The target is a DUF4369 domain-containing protein from Chryseobacterium.

Target sequence: MKKLQIFLLSLCFSAAIAQKQYSIELLFLTDTHEIAPHVEVTFMKENKTGAMIVKKVKANDKGLVKLNLSDTYFGTKDSLIIQSYYYTKDTYYFDYHEALSKNQFPFKKTVILEHIVPPTLEQINSSHVPPPPMLPQSSNKKSKK

Starting binder: MRIIGQSSNGDREVLFERDGKIYLVRYERKDGRLEIYVKNYPDNEENLPLIERLFRSFRFFRR

Predicted starting complex, target first:
Amino acid sequence: MKKLQIFLLSLCFSAAIAQKQYSIELLFLTDTHEIAPHVEVTFMKENKTGAMIVKKVKANDKGLVKLNLSDTYFGTKDSLIIQSYYYTKDTYYFDYHEALSKNQFPFKKTVILEHIVPPTLEQINSSHVPPPPMLPQSSNKKSKK
Amino acid sequence: MRIIGQSSNGDREVLFERDGKIYLVRYERKDGRLEIYVKNYPDNEENLPLIERLFRSFRFFRR
Repeated sequence: MKKLQIFLLSLCFSAAIAQKQYSIELLFLTDTHEIAPHVEVTFMKENKTGAMIVKKVKANDKGLVKLNLSDTYFGTKDSLIIQSYYYTKDTYYFDYHEALSKNQFPFKKTVILEHIVPPTLEQINSSHVPPPPMLPQSSNKKSKK
Repeated sequence: MRIIGQSSNGDREVLFERDGKIYLVRYERKDGRLEIYVKNYPDNEENLPLIERLFRSFRFFRR
């Protein structure tokens, strides 16, 4: 009995010591400083075959993601990729995208999601800038004003 | 004008559609200003390889 009890206690201590945890906390707000609830967050790691998803979560009603990650979430060079998706019925936002390494943990960040503004017609039209006069030929084009 | 996709690699590139035309819009911060560059991507074979390359990294919005 004493030997079995000592053995079981040793197993519990070994398991606790073997687990390294990497704490992360993300708070999502919009660029108008409103809470961004239920932001979809994807954690990915890179390996030889490319990036693979290791976890998907949603932020809570207050825009908060709070997790403890294990070693298995990190890929080559102890790296982890975070990507977010957020949109409402009326508004789309740029994805949050960040690459982290283990030495940046514990990680805590307030993420400001910027809304995507469509280009105006004037901006669309001005995108057809003529090629610059790169050739040392005639100055005739440069005098057209 | 509606959004049909967004780059999924961390670049600020968005695909818009209006009247059957597709516009790639790149957003860049330059000299403290947000600059917007627009390129029309017509559906023809001359641009198809470029479009396929760009679309590989895009997440498309479905309704």

All structures and outcomes here are computed predictions, with no experimental measurement behind them.

## Design 1: I3Y

I3Y, in the binder's first strand, makes predicted binding stronger. Both side chains rest against target Y92 and I116, though the binder shifts. The larger aromatic ring may cover this hydrophobic patch better. This design becomes the parent sequence.

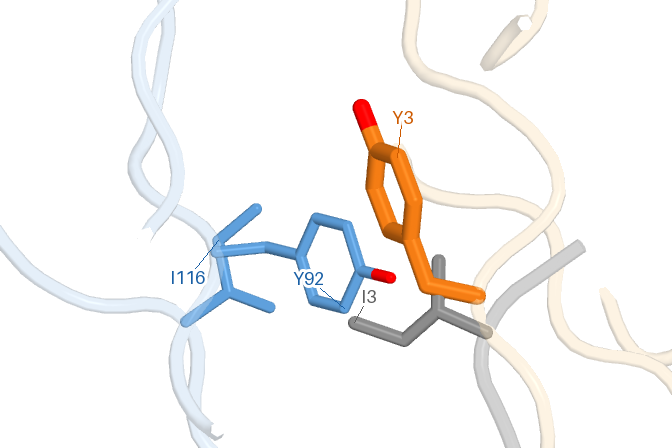
I3Y, with the old side chain in gray, the new one in orange, and target Y92 and I116 in blue. The close-ups each come from a single predicted structure, whose polar contacts are dashed; the text counts only contacts that most of the models share.

## Design 2: K39R

K39R leaves predicted affinity about the same. Neither side chain at this fourth-strand position holds a contact with the target, and the charge is conserved, so the parent sequence stays.

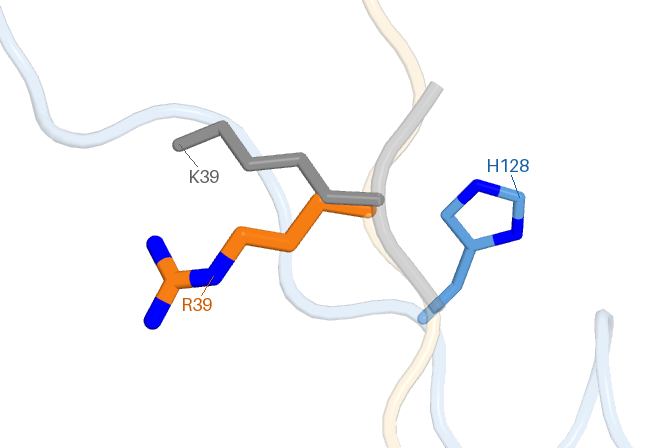
K39R, shown with target H128.

## Design 3: L34Q

With L34Q, also in the fourth strand, predicted binding is essentially unchanged. Glutamine grazes target F94, where leucine has no lasting contact, but the binder moves and its V38 leaves target P119. The mutation is not kept.

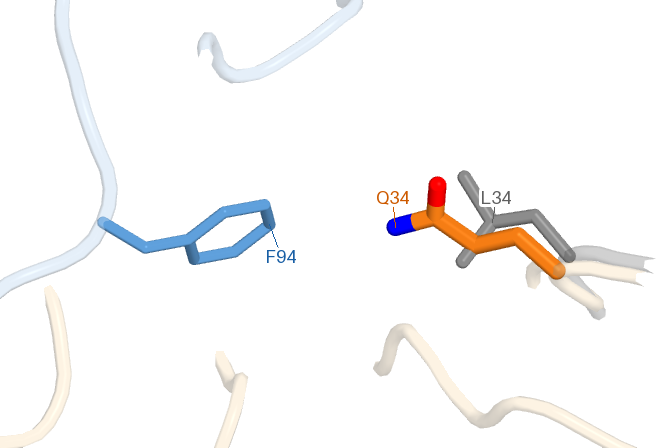
L34Q beside target F94.

## Design 4: L34Q, I36R, L50R

Combining L34Q, I36R and L50R gives a comparable predicted binder, which is set aside. The binder repositions, and the light contacts of its I36 with target P119, Q123 and S127 disappear, suggesting they contribute little. Binder positions 34 and 50, the latter in the helix, engage the target neither before nor after.

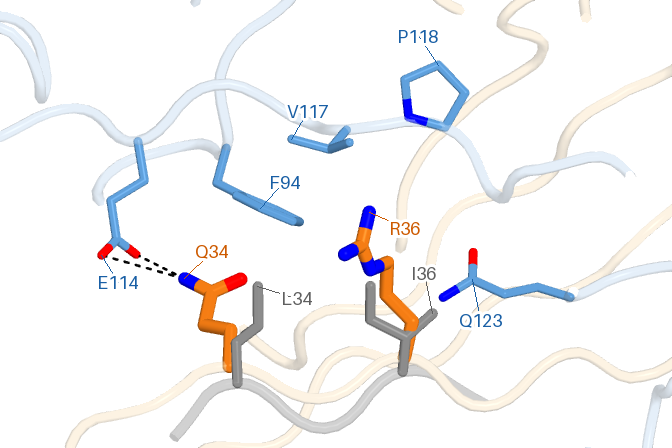
I36R and L34Q, with the old binder overlaid on the new pose, near target F94, E114, V117, P118 and Q123.

## Design 5: N9F, L34Q, L50R

N9F, L34Q and L50R together have little effect on predicted affinity. Binder loop position 9 loses a faint contact with target H97, while binder Q34 brushes target F94 and binder R50 stays unengaged. Binder V38 gains a backbone hydrogen bond to target S127, without evident net benefit. The parent sequence stands.

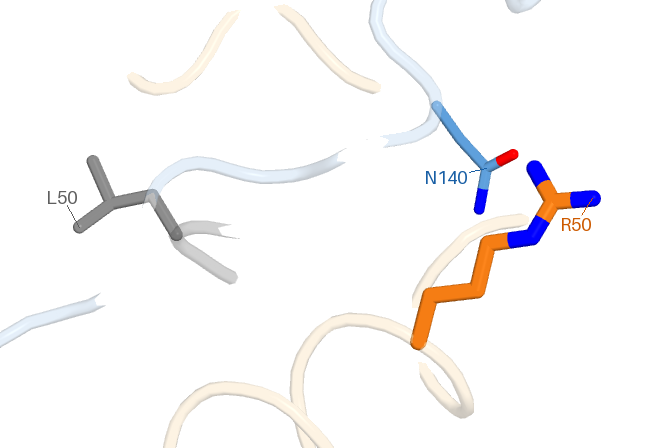
L50R and target N140, with the old binder superposed on the new pose.

## Design 6: K39Q, N40I, R63L

Predicted binding holds level with K39Q, N40I and R63L, and none is retained. In a shifted pose, binder Q39 skims target P130, P132 and P133, and position 40 trades a glancing contact with target H128 for one with I124. Leucine loses the terminal arginine's packing against target Y87 and hydrogen bond to Y92, so these seem dispensable or compensated here.

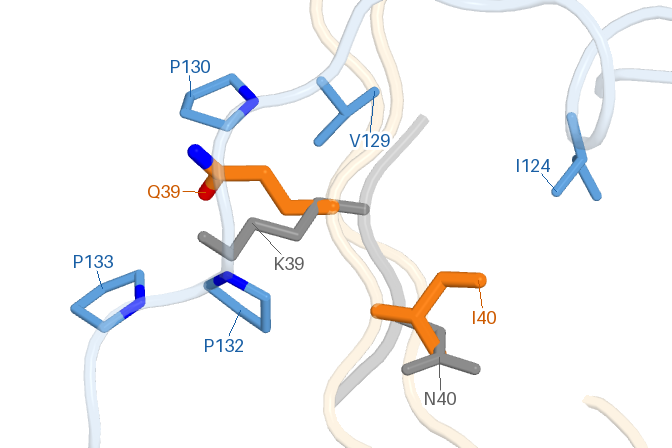
K39Q and N40I near target I124, P130, P132 and P133, with the old binder overlaid.

## Design 7: R12T, Y23H, V38E

R12T, Y23H and V38E make predicted binding much weaker and are discarded. Threonine loses arginine's salt bridge to target E114 and most of its contact with F94. Histidine scarcely reaches target I124, against which tyrosine packs. Glutamate keeps that I124 contact but loses target P119, placing a charge on a nonpolar surface. The binder shifts, its I36 and Y37 gaining target P119 and P130 while its Y3 leaves target I116. Any of the mutations could be responsible.

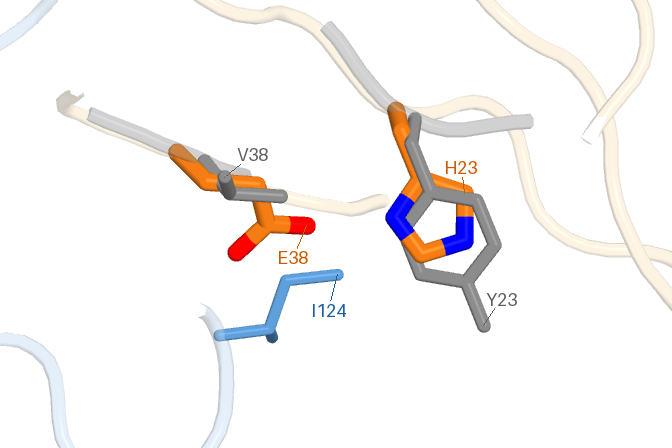
V38E and Y23H around target I124, with the old binder overlaid.

## Design 8: Q6Y, I36V, E46T

Q6Y, I36V and E46T yield a far poorer predicted binder, so the parent sequence remains. Binder Q6 hydrogen-bonds to the target backbone at Y93 and D95 and to the D95 side chain; tyrosine instead lies against target Y85 and D95. Binder V36 packs against target Q123, and position 46 stays out of contact. As the pose changes, binder M1, Y3 and R59 lose target I124, I116 and D95, respectively. A bulky ring displacing a polar anchor is a plausible cause, though it is not isolated.

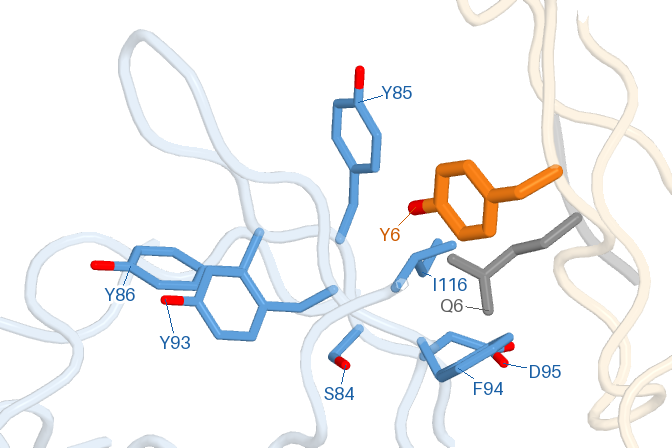
Q6Y among target residues including Y85, Y93, F94 and D95.

## Design 9: Y3P, S8L, N9D

Predicted affinity is lower with Y3P, S8L and N9D, which are dropped. Proline keeps target Y92 but loses I116, and may distort the strand. Position 8 still grazes target Q83 and H97, while position 9 slips away from H97. In the altered pose, binder I36 and V38 gain packing with target Q123 and S127, and binder R18 leaves target L121.

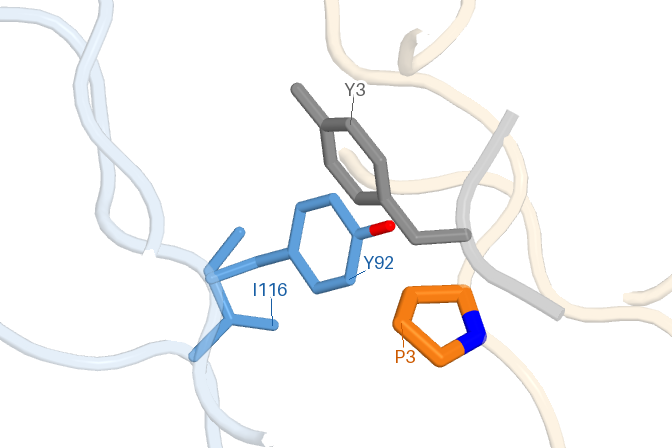
Y3P with target Y92 and I116.

## Design 10: N40V, D43M, L50R

N40V, D43M and L50R are predicted to stabilize the complex, and all enter the parent sequence. Position 40 exchanges a marginal contact with target H128 for one with I124, while positions 43 and 50 have no persistent partner before or after. The contacts do not explain the gain.

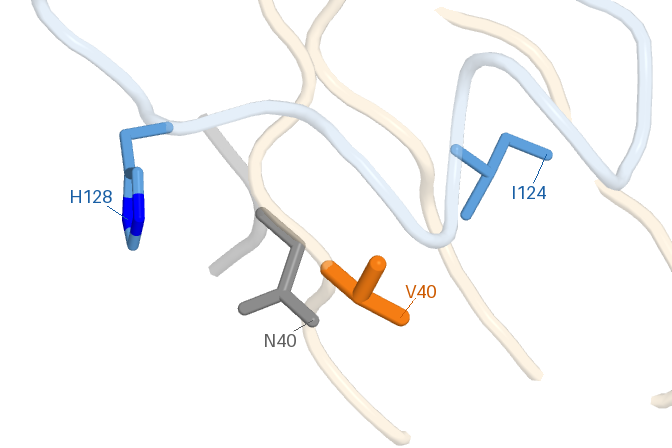
N40V with target I124 and H128.

## Design 11: Y27L, Y37R, R62H

Y27L, Y37R and R62H are predicted to diminish binding sharply and are rejected. Binder Y27 spans target F94 and I116 and hydrogen-bonds to the V117 backbone; leucine, shorter and without a hydroxyl, keeps only F94. Histidine loses arginine's salt bridge to target E40, plus its packing and backbone hydrogen bond with Y85. Position 37 gives up a slight touch on target S127. Binder F16 picks up target I116, apparently too little to compensate.

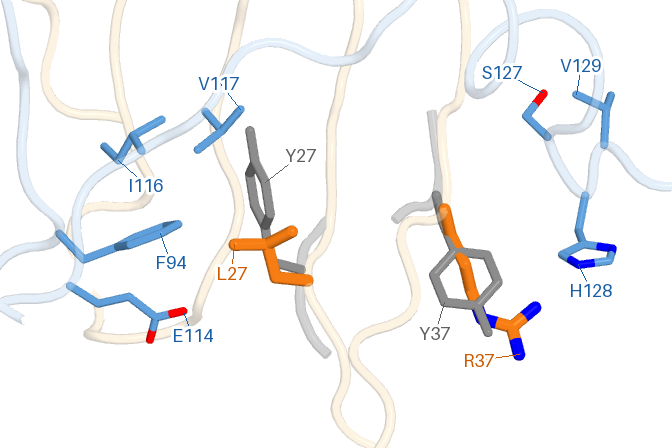
Y27L and Y37R with target residues including F94, I116, V117 and S127.

## Design 12: F61Y

F61Y gives a poorer predicted binder, so phenylalanine stays. The ring, in the binder's C-terminal loop, still meets target Y92 and now also reaches Y85. The extra contact does not account for the loss; perhaps the hydroxyl is partly buried without a hydrogen-bond partner.

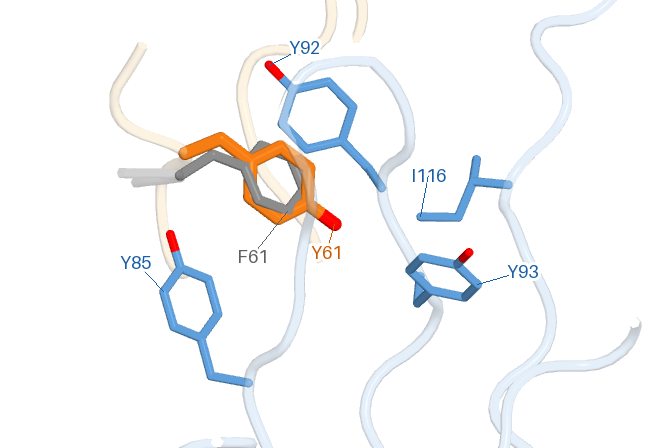
F61Y with target Y85, Y92, Y93 and I116.

## Design 13: R62Y

With R62Y, predicted binding is weaker, and the parent sequence is kept. Tyrosine preserves neither the salt bridge to target E40 nor the packing and backbone hydrogen bond with Y85. This single mutation isolates the value of arginine, whose reach and charge probably tether the binder's tail.

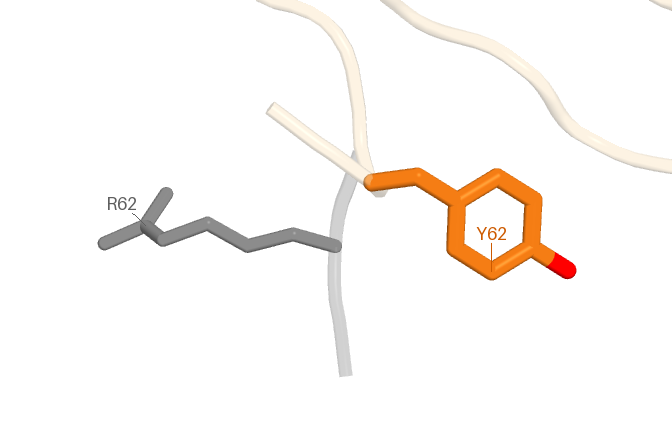
R62Y with the old binder overlaid and no target residue near enough to draw.

## Design 14: R12K, K39Y, R63F

Together, R12K, K39Y and R63F are predicted to destabilize the complex and are not adopted. Lysine preserves the contacts with target F94 and E114, and tyrosine adds packing against target H128, P130 and P131 as the binder moves. Phenylalanine loses arginine's packing with target Y87 and Y92 and its hydrogen bonds to Y92 and the T88 and K89 backbone. That loss may matter, although design 6 tolerates leucine there in a different background.

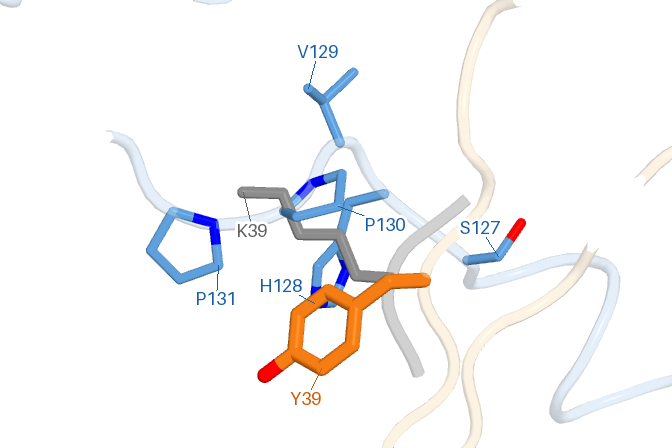
K39Y beside target S127 through P131, with the old binder overlaid.

## Design 15: K30L

K30L probably lowers predicted affinity, and lysine is retained. Neither residue at this third-strand position engages the target consistently, so the contacts offer no explanation.

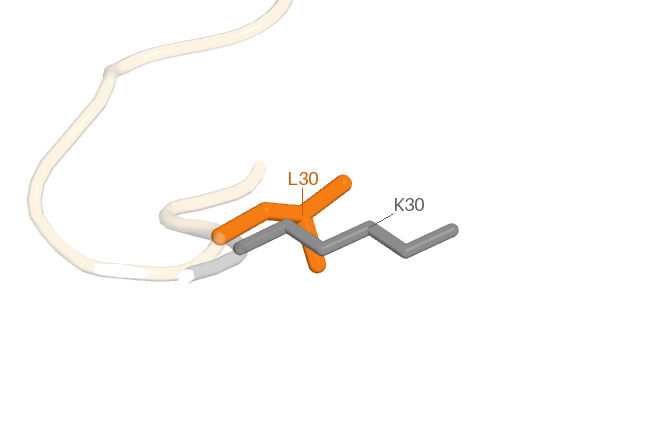
K30L with the old binder overlaid and no target residue within drawing range.

## Design 16: N9F, G10P, R18Y

N9F, G10P and R18Y are predicted to boost binding and join the parent sequence. Phenylalanine packs against target H97, which asparagine only brushes. Positions 10 and 18 lose faint contacts with target H97 and L121, and binder Y3 gains target T91. Since binder F9 finds no partner in design 5, proline may help by stiffening the loop, but no mutation can be credited alone.

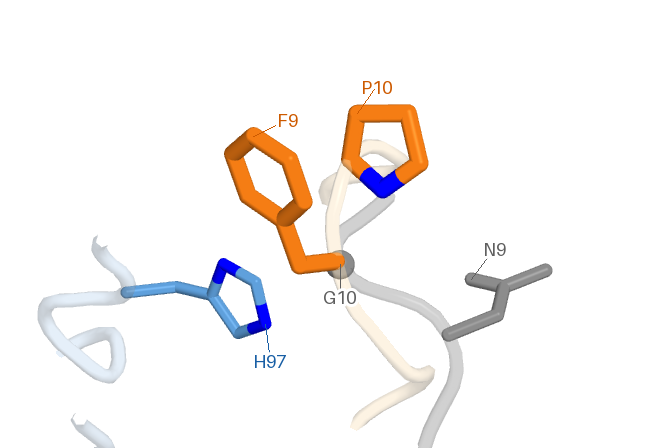
N9F and G10P at target H97, with the old binder overlaid.

## Design 17: F9W

F9W makes no appreciable difference to predicted binding and is not carried forward. Tryptophan sits against target H97 as phenylalanine does, and binder V40 gains target H128. The smaller ring appears sufficient.

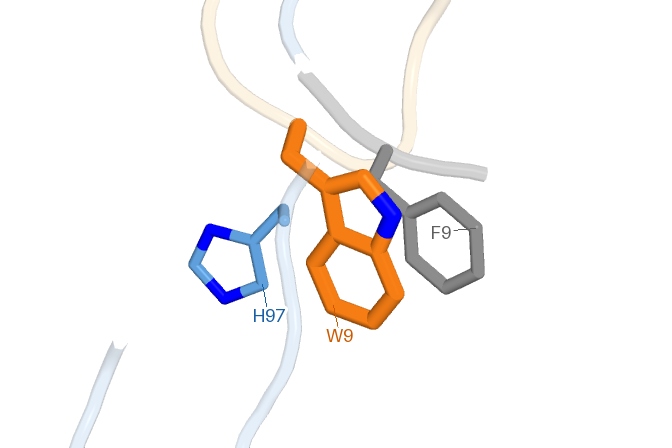
F9W against target H97.

## Design 18: R50P

Predicted affinity is similar with R50P, so arginine stays. Neither residue has a stable target contact. Proline usually disrupts helices, so this tolerance need not extend to the binder's folding.

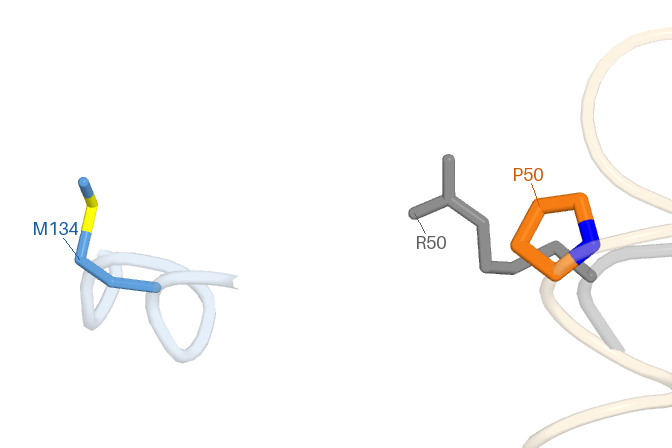
R50P, shown with target M134.

## Design 19: R12M, R59H, R63W

R12M, R59H and R63W bring much lower predicted affinity and are discarded. Methionine still covers target F94 but cannot form the salt bridge to E114. Histidine loses the bridge to target D95, and tryptophan loses target Y87. The binder shifts, its Y18 gaining target L121 while its Y3 loses packing with target T91 and hydrogen bonds to T91 and the I116 backbone. Lost charge pairing is a likely contributor.

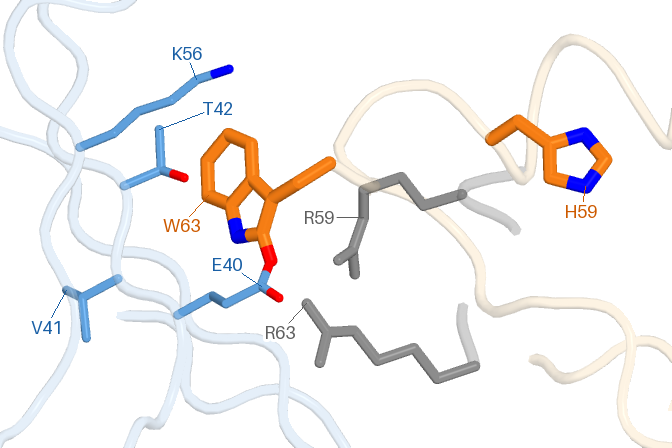
R63W and R59H with target E40, V41, T42 and K56, the old binder overlaid.

## What the target wants

The best design is design 16, a far better predicted binder than the start, with a confidently modelled interface. It carries I3Y, N9F, G10P, R18Y, N40V, D43M and L50R.

Final binder: MRYIGQSSFPDREVLFEYDGKIYLVRYERKDGRLEIYVKVYPMNEENLPRIERLFRSFRFFRR

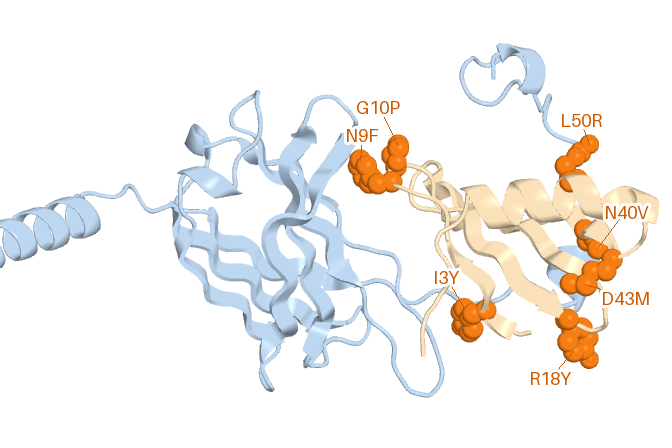
The final complex, with the target pale blue, the binder pale orange, and side chains that differ from the start as orange spheres.

The predictions favor aromatic and nonpolar side chains over the target's Y92, F94, I116, P118, P119 and I124, supplied chiefly by binder Y3, V14, F16, Y23, V25, Y27, V38 and F61. Tyrosine suits positions 3 and 27, where it both packs and hydrogen-bonds, whereas phenylalanine is preferred at 61. An aromatic ring at 9 can cover target H97, at least alongside proline at 10.

Around this surface, they favor binder arginines facing target acids: R12 and R29 with E114, R59 with D95, and R62 with E40. Binder Q6 adds a hydrogen bond to target D95. Single mutations support the choices at 3, 61 and 62; the others rest mainly on combined mutations or modelled contacts.

The predictions argue against removing those salt bridges and, less directly, against proline at 3, a bulky ring at 6, a shorter side chain at 27 or an acid at 38. Added contacts with the target's H128 to P133 stretch bring no clear predicted benefit.